Side-chain swaps in a minibinder for hypoxanthine phosphoribosyltransferase

The target is hypoxanthine phosphoribosyltransferase from Bacteroidota.

Target sequence: MAIIQIKDKKFRTSIPEAEILRSIKAVAEQINKDMAGKNPLFLAVLNGSFIFAADLMRMITIPCEISFVKLASYQGTTSTGTIKEVIGINEDISGRTVIILEDIVESGLTMKRMLETLGTRGPKSIHMCTLLLKPDRLQLPLHVDYAALRIPNDFILGYGLDYDQQGRNLRDIYTLIEE

Starting binder: HPTREEMIDRNYNMIYQVFFAAAEAAESREEVFRILSIVAKYLERFERAIERGELIDLAYERRLRREMEEEIRQ

Backbone model:
Amino acid sequence: MAIIQIKDKKFRTSIPEAEILRSIKAVAEQINKDMAGKNPLFLAVLNGSFIFAADLMRMITIPCEISFVKLASYQGTTSTGTIKEVIGINEDISGRTVIILEDIVESGLTMKRMLETLGTRGPKSIHMCTLLLKPDRLQLPLHVDYAALRIPNDFILGYGLDYDQQGRNLRDIYTLIEE
Amino acid sequence: HPTREEMIDRNYNMIYQVFFAAAEAAESREEVFRILSIVAKYLERFERAIERGELIDLAYERRLRREMEEEIRQ
Repeated sequence: MAIIQIKDKKFRTSIPEAEILRSIKAVAEQINKDMAGKNPLFLAVLNGSFIFAADLMRMITIPCEISFVKLASYQGTTSTGTIKEVIGINEDISGRTVIILEDIVESGLTMKRMLETLGTRGPKSIHMCTLLLKPDRLQLPLHVDYAALRIPNDFILGYGLDYDQQGRNLRDIYTLIEE
Repeated sequence: HPTREEMIDRNYNMIYQVFFAAAEAAESREEVFRILSIVAKYLERFERAIERGELIDLAYERRLRREMEEEIRQ
């Protein structure tokens, strides 16, 4: 196992690229079966899901569409006075089968807010797909339809996940070494 | 007449489109991860511009796209 240092913290290799890709393939195969004929719209949540989305889409064999969304870090109002929590959805999702792509689900609070926001727009169904799930961190009952990897409650980076904006381009997933 | 919020939405979508198009054209996984590094750098720059209250207009969007695409081609 390789050890790397990013800023003040050390990390060890935890999940190699080959295992990541094998796990994504298993999810893709399940989605291909479940969603055949439904023309699903994938909504990839920025910023960590870029590489997961790219790898997953190459393994999806059914007709589908993909777009990107961002959860707003600034709480402002629109011209109509509503609070905008989701950025980047320019498509009408009414009547669509929607699949949200996340890099990691921990507490589930972010995902719950996303589901509530999107649910008001009248989709036929909304499904959750995550690269990583920390089931021990969930703070609410949340059904995740597809999870490529279930991991313990460790701090991680790589494969799109960062520590202080570093490490996203690492091909493996690394786990923090507690001192 | 686009609002600041609308321009922010446009730039997030543009960054996604640049990444996905470049990643689809990439001939190796090394190139995909190089593209990811570049896109992440420009995303951080864009988010800092939002925080600093810089003007996010059509000219900003064109410069951001051009610079990002030029670096990807290098």

None of these binders has been made or assayed, so every structure and binding effect described here is a prediction.

Round 1. What happens when the starting binder's glutamate 5 goes to leucine and its arginine 29 to tyrosine? Result: The pair is predicted to be severely damaging, and the start remains the incumbent, the best design so far. Glu5 has no stable partner, while Arg29 forms salt bridges with the target's Glu17 and Asp55. The variant cannot be placed reliably on the target. Losing those bridges is a plausible cause, but this round cannot separate the swaps.

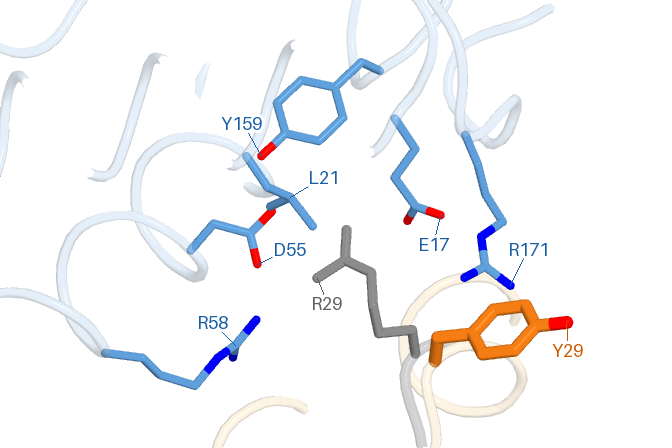
Arginine 29 (gray) to tyrosine (orange), overlaid on the earlier pose, with target residues including Glu17 and Asp55 in blue. In every panel, a dashed line is a polar contact in that particular model; only those that persist from model to model count as bonds in the text.

Round 2. How does the binder take phenylalanine 20 to leucine? Result: This swap is predicted to be advantageous and is kept. On helix 1, Phe20 lies against the target's Ala53, Ala54, Met57 and Ile66, whereas leucine meets Ala54 and Phe68. The binder's Phe19 also gains contact with target Ile51, suggesting that a smaller hydrophobic side chain lets the helix settle better.

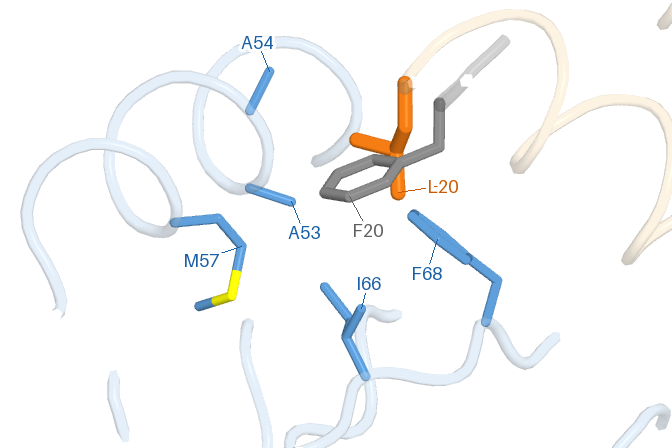
Phenylalanine 20 to leucine, beside target Ala54, Met57, Ile66 and Phe68.

Round 3. What about phenylalanine 33 to glutamine with leucine 36 to lysine, both on helix 2? Result: The combination is predicted to be very damaging and is dropped. In the incumbent, Phe33 nestles among the target's Ile51, Tyr159, Asn169, Leu170 and Arg171, and Leu36 touches target Phe50. No dependable bound arrangement emerges for the variant. Both swaps put polar groups where hydrophobic ones pack, so either could be responsible.

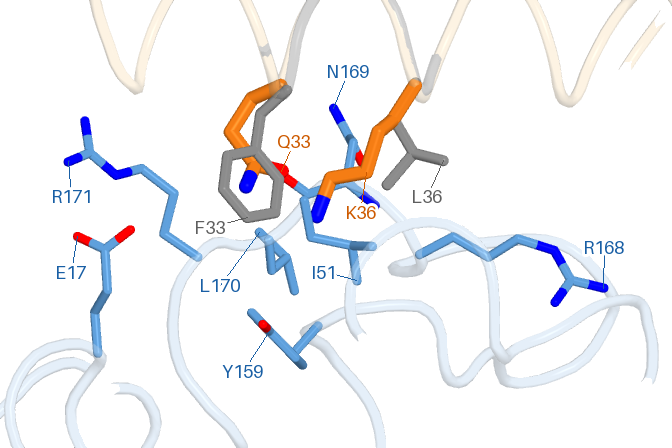
Phenylalanine 33 to glutamine and leucine 36 to lysine, overlaid on the earlier pose near target Ile51, Tyr159 and Arg168.

Round 4. What does glutamate 24 to leucine do on helix 1? Result: Leucine is predicted to be advantageous and joins the incumbent. Glu24 only grazes the target's Arg58, despite their opposite charges, while Leu24 rests against it. Arginine has a hydrocarbon stem beneath its charged tip, which may explain why a nonpolar neighbor suits it.

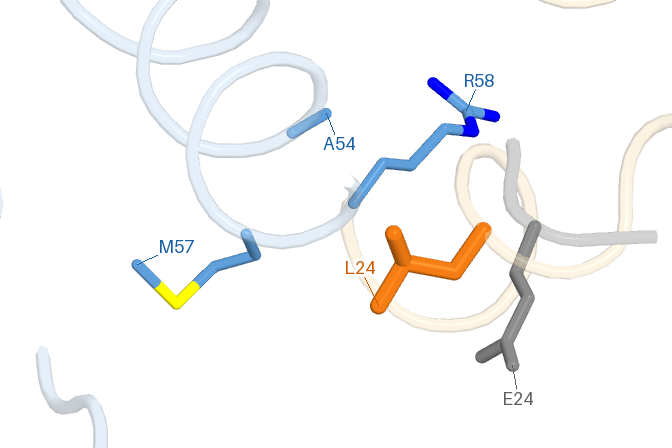
Glutamate 24 to leucine, with target Ala54, Met57 and Arg58.

Round 5. How does arginine 29 to asparagine fare on helix 2? Result: It is predicted to be severely damaging, so Arg29 stays. Arginine bridges to the target's Glu17 and Asp55 and leans on its Leu21, while the asparagine variant has no convincing modelled complex. Like tyrosine, asparagine is neutral. Positive charge therefore seems valuable here, even with the target's Arg58 and Arg171 close by.

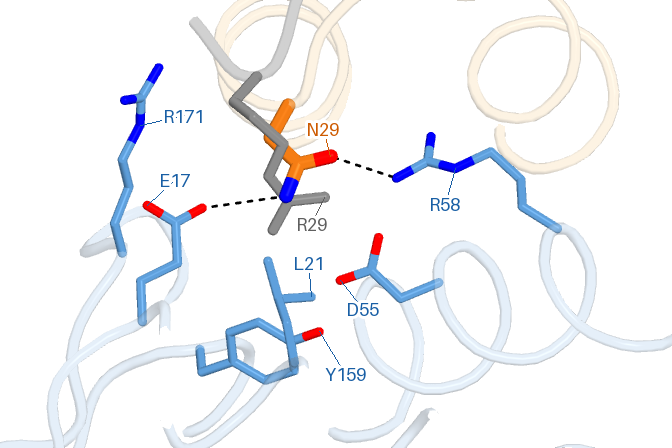
Arginine 29 to asparagine, near target Glu17, Leu21 and Asp55.

Round 6. What follows from swapping phenylalanine 33 to lysine? Result: The change is predicted to be highly damaging, and the incumbent stands. With the ring gone from the target's patch around Ile51, Tyr159 and Leu170, the binder's placement becomes uncertain. A flexible, charged chain is probably a poor substitute there, particularly beside target Arg171.

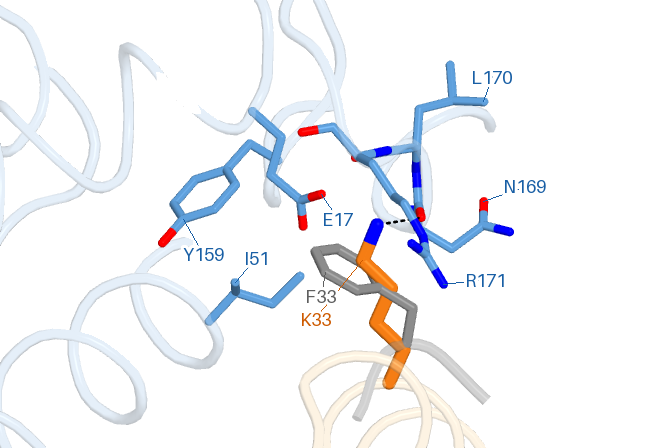
Phenylalanine 33 to lysine, among target Ile51, Tyr159, Leu170 and Arg171.

Round 7. What if helix 1 takes glutamate 5 to leucine and aspartate 9 to alanine? Result: Together they are predicted to be advantageous, and both carry forward. Glu5 merely brushes the target's Lys84, whereas Leu5 sits against its Ile87. Ala9 keeps Asp9's contact with Ile87 but gives up a salt bridge to Lys84 and a hydrogen bond to the target backbone at Gly88. Meanwhile, the binder's Asn13 and Gln17 gain hydrogen bonds to the target backbone at Phe68 and Ile66, respectively. A less charged face may suit these strands, though neither swap can take sole credit.

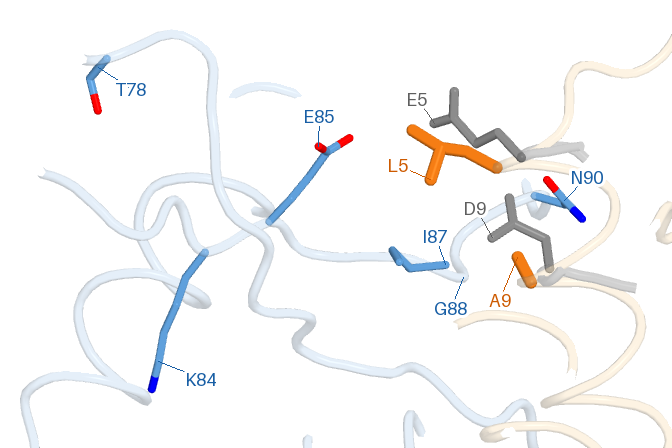
Glutamate 5 to leucine and aspartate 9 to alanine, by target Lys84, Ile87 and Gly88.

Round 8. How does phenylalanine 33 to leucine compare? Result: This swap is predicted to be strongly damaging and is discarded. Of the ring's target partners, leucine retains only Arg171, and the hydrogen bonds from the binder's Asn13 and Gln17 disappear. New contacts elsewhere, including a salt bridge from binder Glu30 to Arg171, apparently cannot compensate. The site seems to need the ring's size and shape as well as its hydrophobicity.

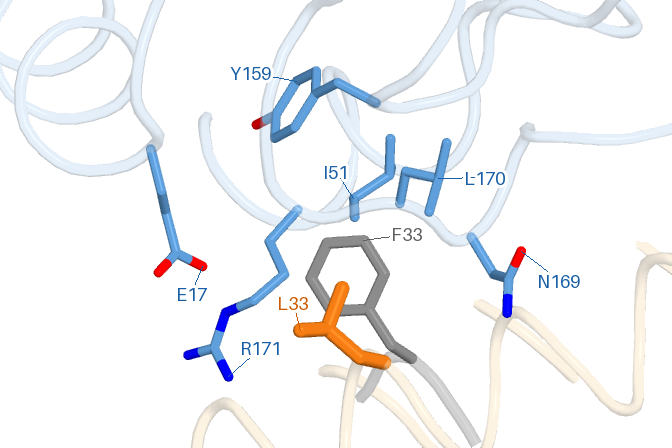
Phenylalanine 33 to leucine, with target Ile51, Tyr159 and Arg171.

Round 9. What comes of valine 39 to tryptophan on helix 2? Result: Tryptophan is predicted to be tolerated, with no clear gain, so the incumbent keeps Val39. Valine touches the target's Phe50, and tryptophan also reaches its Asn47 and Arg168. Elsewhere some contacts form, but the binder's Asn13 loses its hydrogen bond and Phe19 loses some packing. The gains and losses may simply cancel.

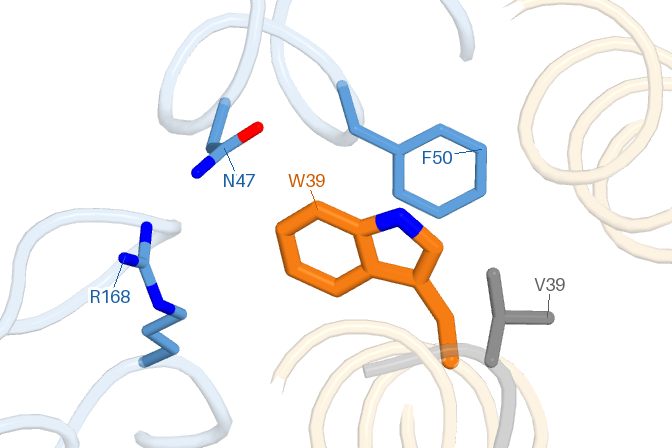
Valine 39 to tryptophan, beside target Asn47, Phe50 and Arg168.

Round 10. What is the effect of tyrosine 16 to glycine on helix 1? Result: Glycine is predicted to be strongly advantageous, giving a new incumbent. Tyr16 contacts the target's Leu46, Phe50 and Phe68 and hydrogen-bonds to its backbone at Asn47, while Gly16 hardly meets the target. The binder's Ile15 and Leu36 now reach target Phe50 and Arg168, respectively, although backbone hydrogen bonds to target Arg58 are lost. These contacts do not readily explain so large a gain. Perhaps the bulky ring crowds the interface.

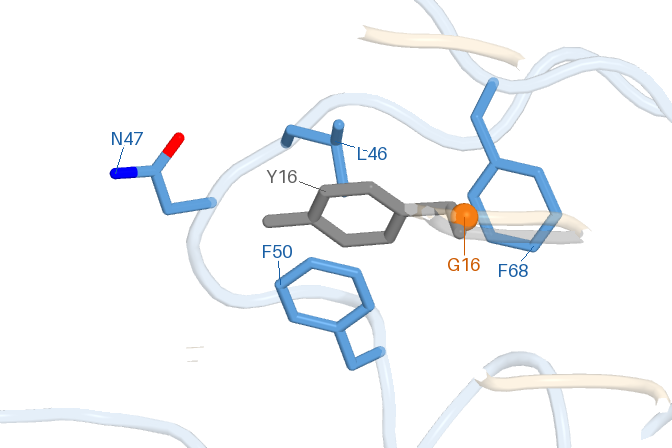
Tyrosine 16 to glycine, facing target Leu46, Asn47, Phe50 and Phe68.

Round 11. How does the binder respond to arginine 10 to alanine? Result: The swap is predicted to be tolerated, with little change, and is not adopted. Either side chain only skims the target's Asn90, so this helix 1 position probably contributes little to the interface.

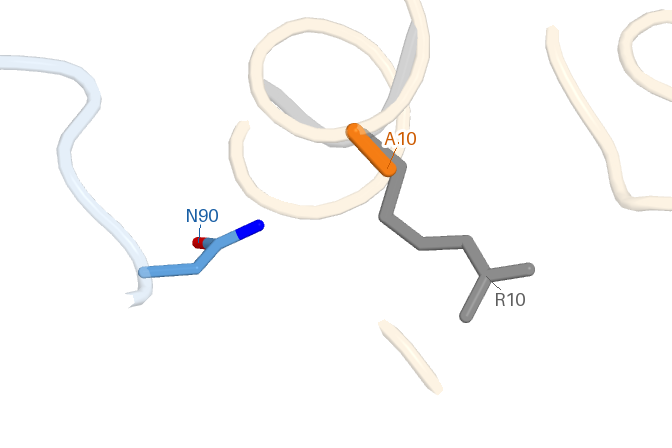
Arginine 10 to alanine, near target Asn90.

Round 12. And leucine 5 to serine? Result: Serine is predicted to be tolerated, leaving the incumbent as it is. Leu5's packing against target Ile87 dwindles to a glancing touch at no evident cost. This hints that Ala9, or the removal of negative charge, matters more in round 7 than leucine itself.

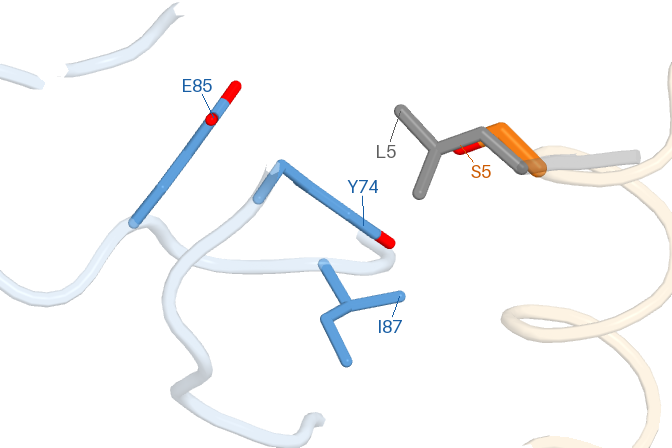
Leucine 5 to serine, with target Tyr74, Glu85 and Ile87.

Round 13. What does phenylalanine 19 to arginine do on helix 1? Result: Arginine is predicted to be very damaging, and Phe19 is retained. The ring lies against the target's Phe50 and Ile51, but arginine keeps only Phe50. The binder also loses Ile15's contact with Phe50, Phe33's with target Leu170, and Ser37's hydrogen bond to target Asn169. A likely problem is the cost of pressing a charge against a hydrophobic surface.

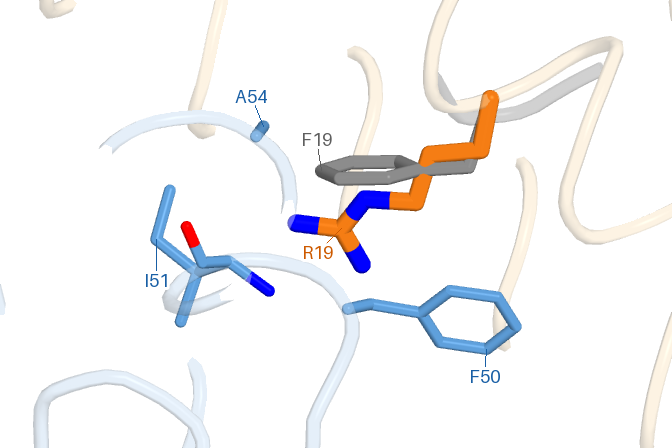
Phenylalanine 19 to arginine, beside target Phe50, Ile51 and Ala54.

Round 14. What happens with leucine 36 to aspartate? Result: This swap is predicted to be tolerated, roughly matching the incumbent without replacing it. Leu36 rests on the target's Phe50 and Arg168, while aspartate touches its Ile51 and forms a salt bridge with Arg168. The same Ile15, Phe33 and Ser37 contacts vanish as in round 13, but here the new charge has a partner, which may offset the losses.

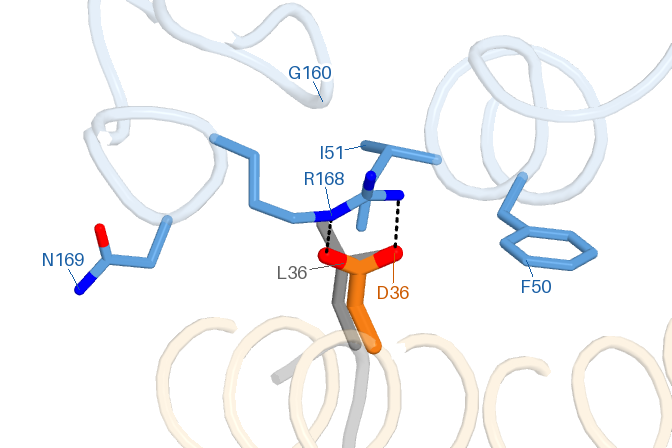
Leucine 36 to aspartate, near target Phe50, Ile51 and Arg168.

Round 15. How do phenylalanine 19 to alanine and glutamate 47 to tryptophan fare together? Result: The pair is predicted to be tolerated, with no net benefit, and neither swap is kept. Ala19 holds on to target Phe50 but loses Ile51. On helix 2, Trp47 gives up glutamate's salt bridge to target Lys70 and finds no lasting partner. Elsewhere, the binder's Ala23, Leu24 and Glu30 gain contacts while Ile15 and Leu36 lose them. The swaps could mask each other, but the outcome suggests that round 13 reflects arginine's arrival more than the ring's removal.

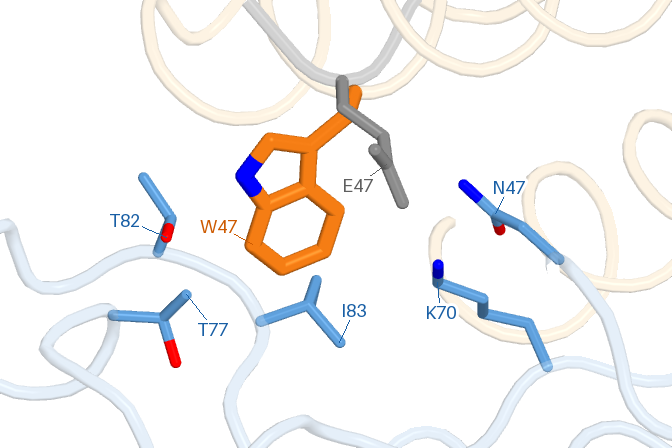
Glutamate 47 to tryptophan, with target residues including Asn47 and Lys70.

The best design overall is the incumbent from round 10, predicted to be far better than the start. It carries glutamate 5 to leucine, aspartate 9 to alanine, tyrosine 16 to glycine, phenylalanine 20 to leucine and glutamate 24 to leucine.

Final binder: HPTRLEMIARNYNMIGQVFLAAALAAESREEVFRILSIVAKYLERFERAIERGELIDLAYERRLRREMEEEIRQ

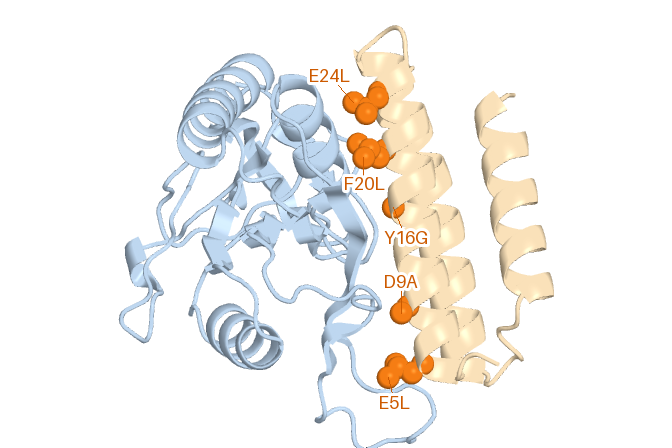
The final complex, with the target in pale blue, the binder in pale orange and the side chains that differ from the start as orange spheres.

So what does this target want from a binder? On helix 2, the predictions favor two anchors: a long, positive Arg29 pairing with the target's Glu17 and Asp55, and an aromatic Phe33 against its Ile51, Tyr159 and Asn169 to Arg171 loop. On helix 1, they favor modest bulk and little charge: glycine at 16, leucine at 20 and 24, a nonpolar residue at 19 facing target Phe50, and uncharged residues at 5 and 9, taken together, beside target Ile87.

Binder positions 10, 36 and 39 look more forgiving, as perhaps does 47. The changes to avoid, according to the predictions, are neutral replacements for Arg29, trading Phe33's ring for a charged or smaller aliphatic side chain, and arginine at position 19.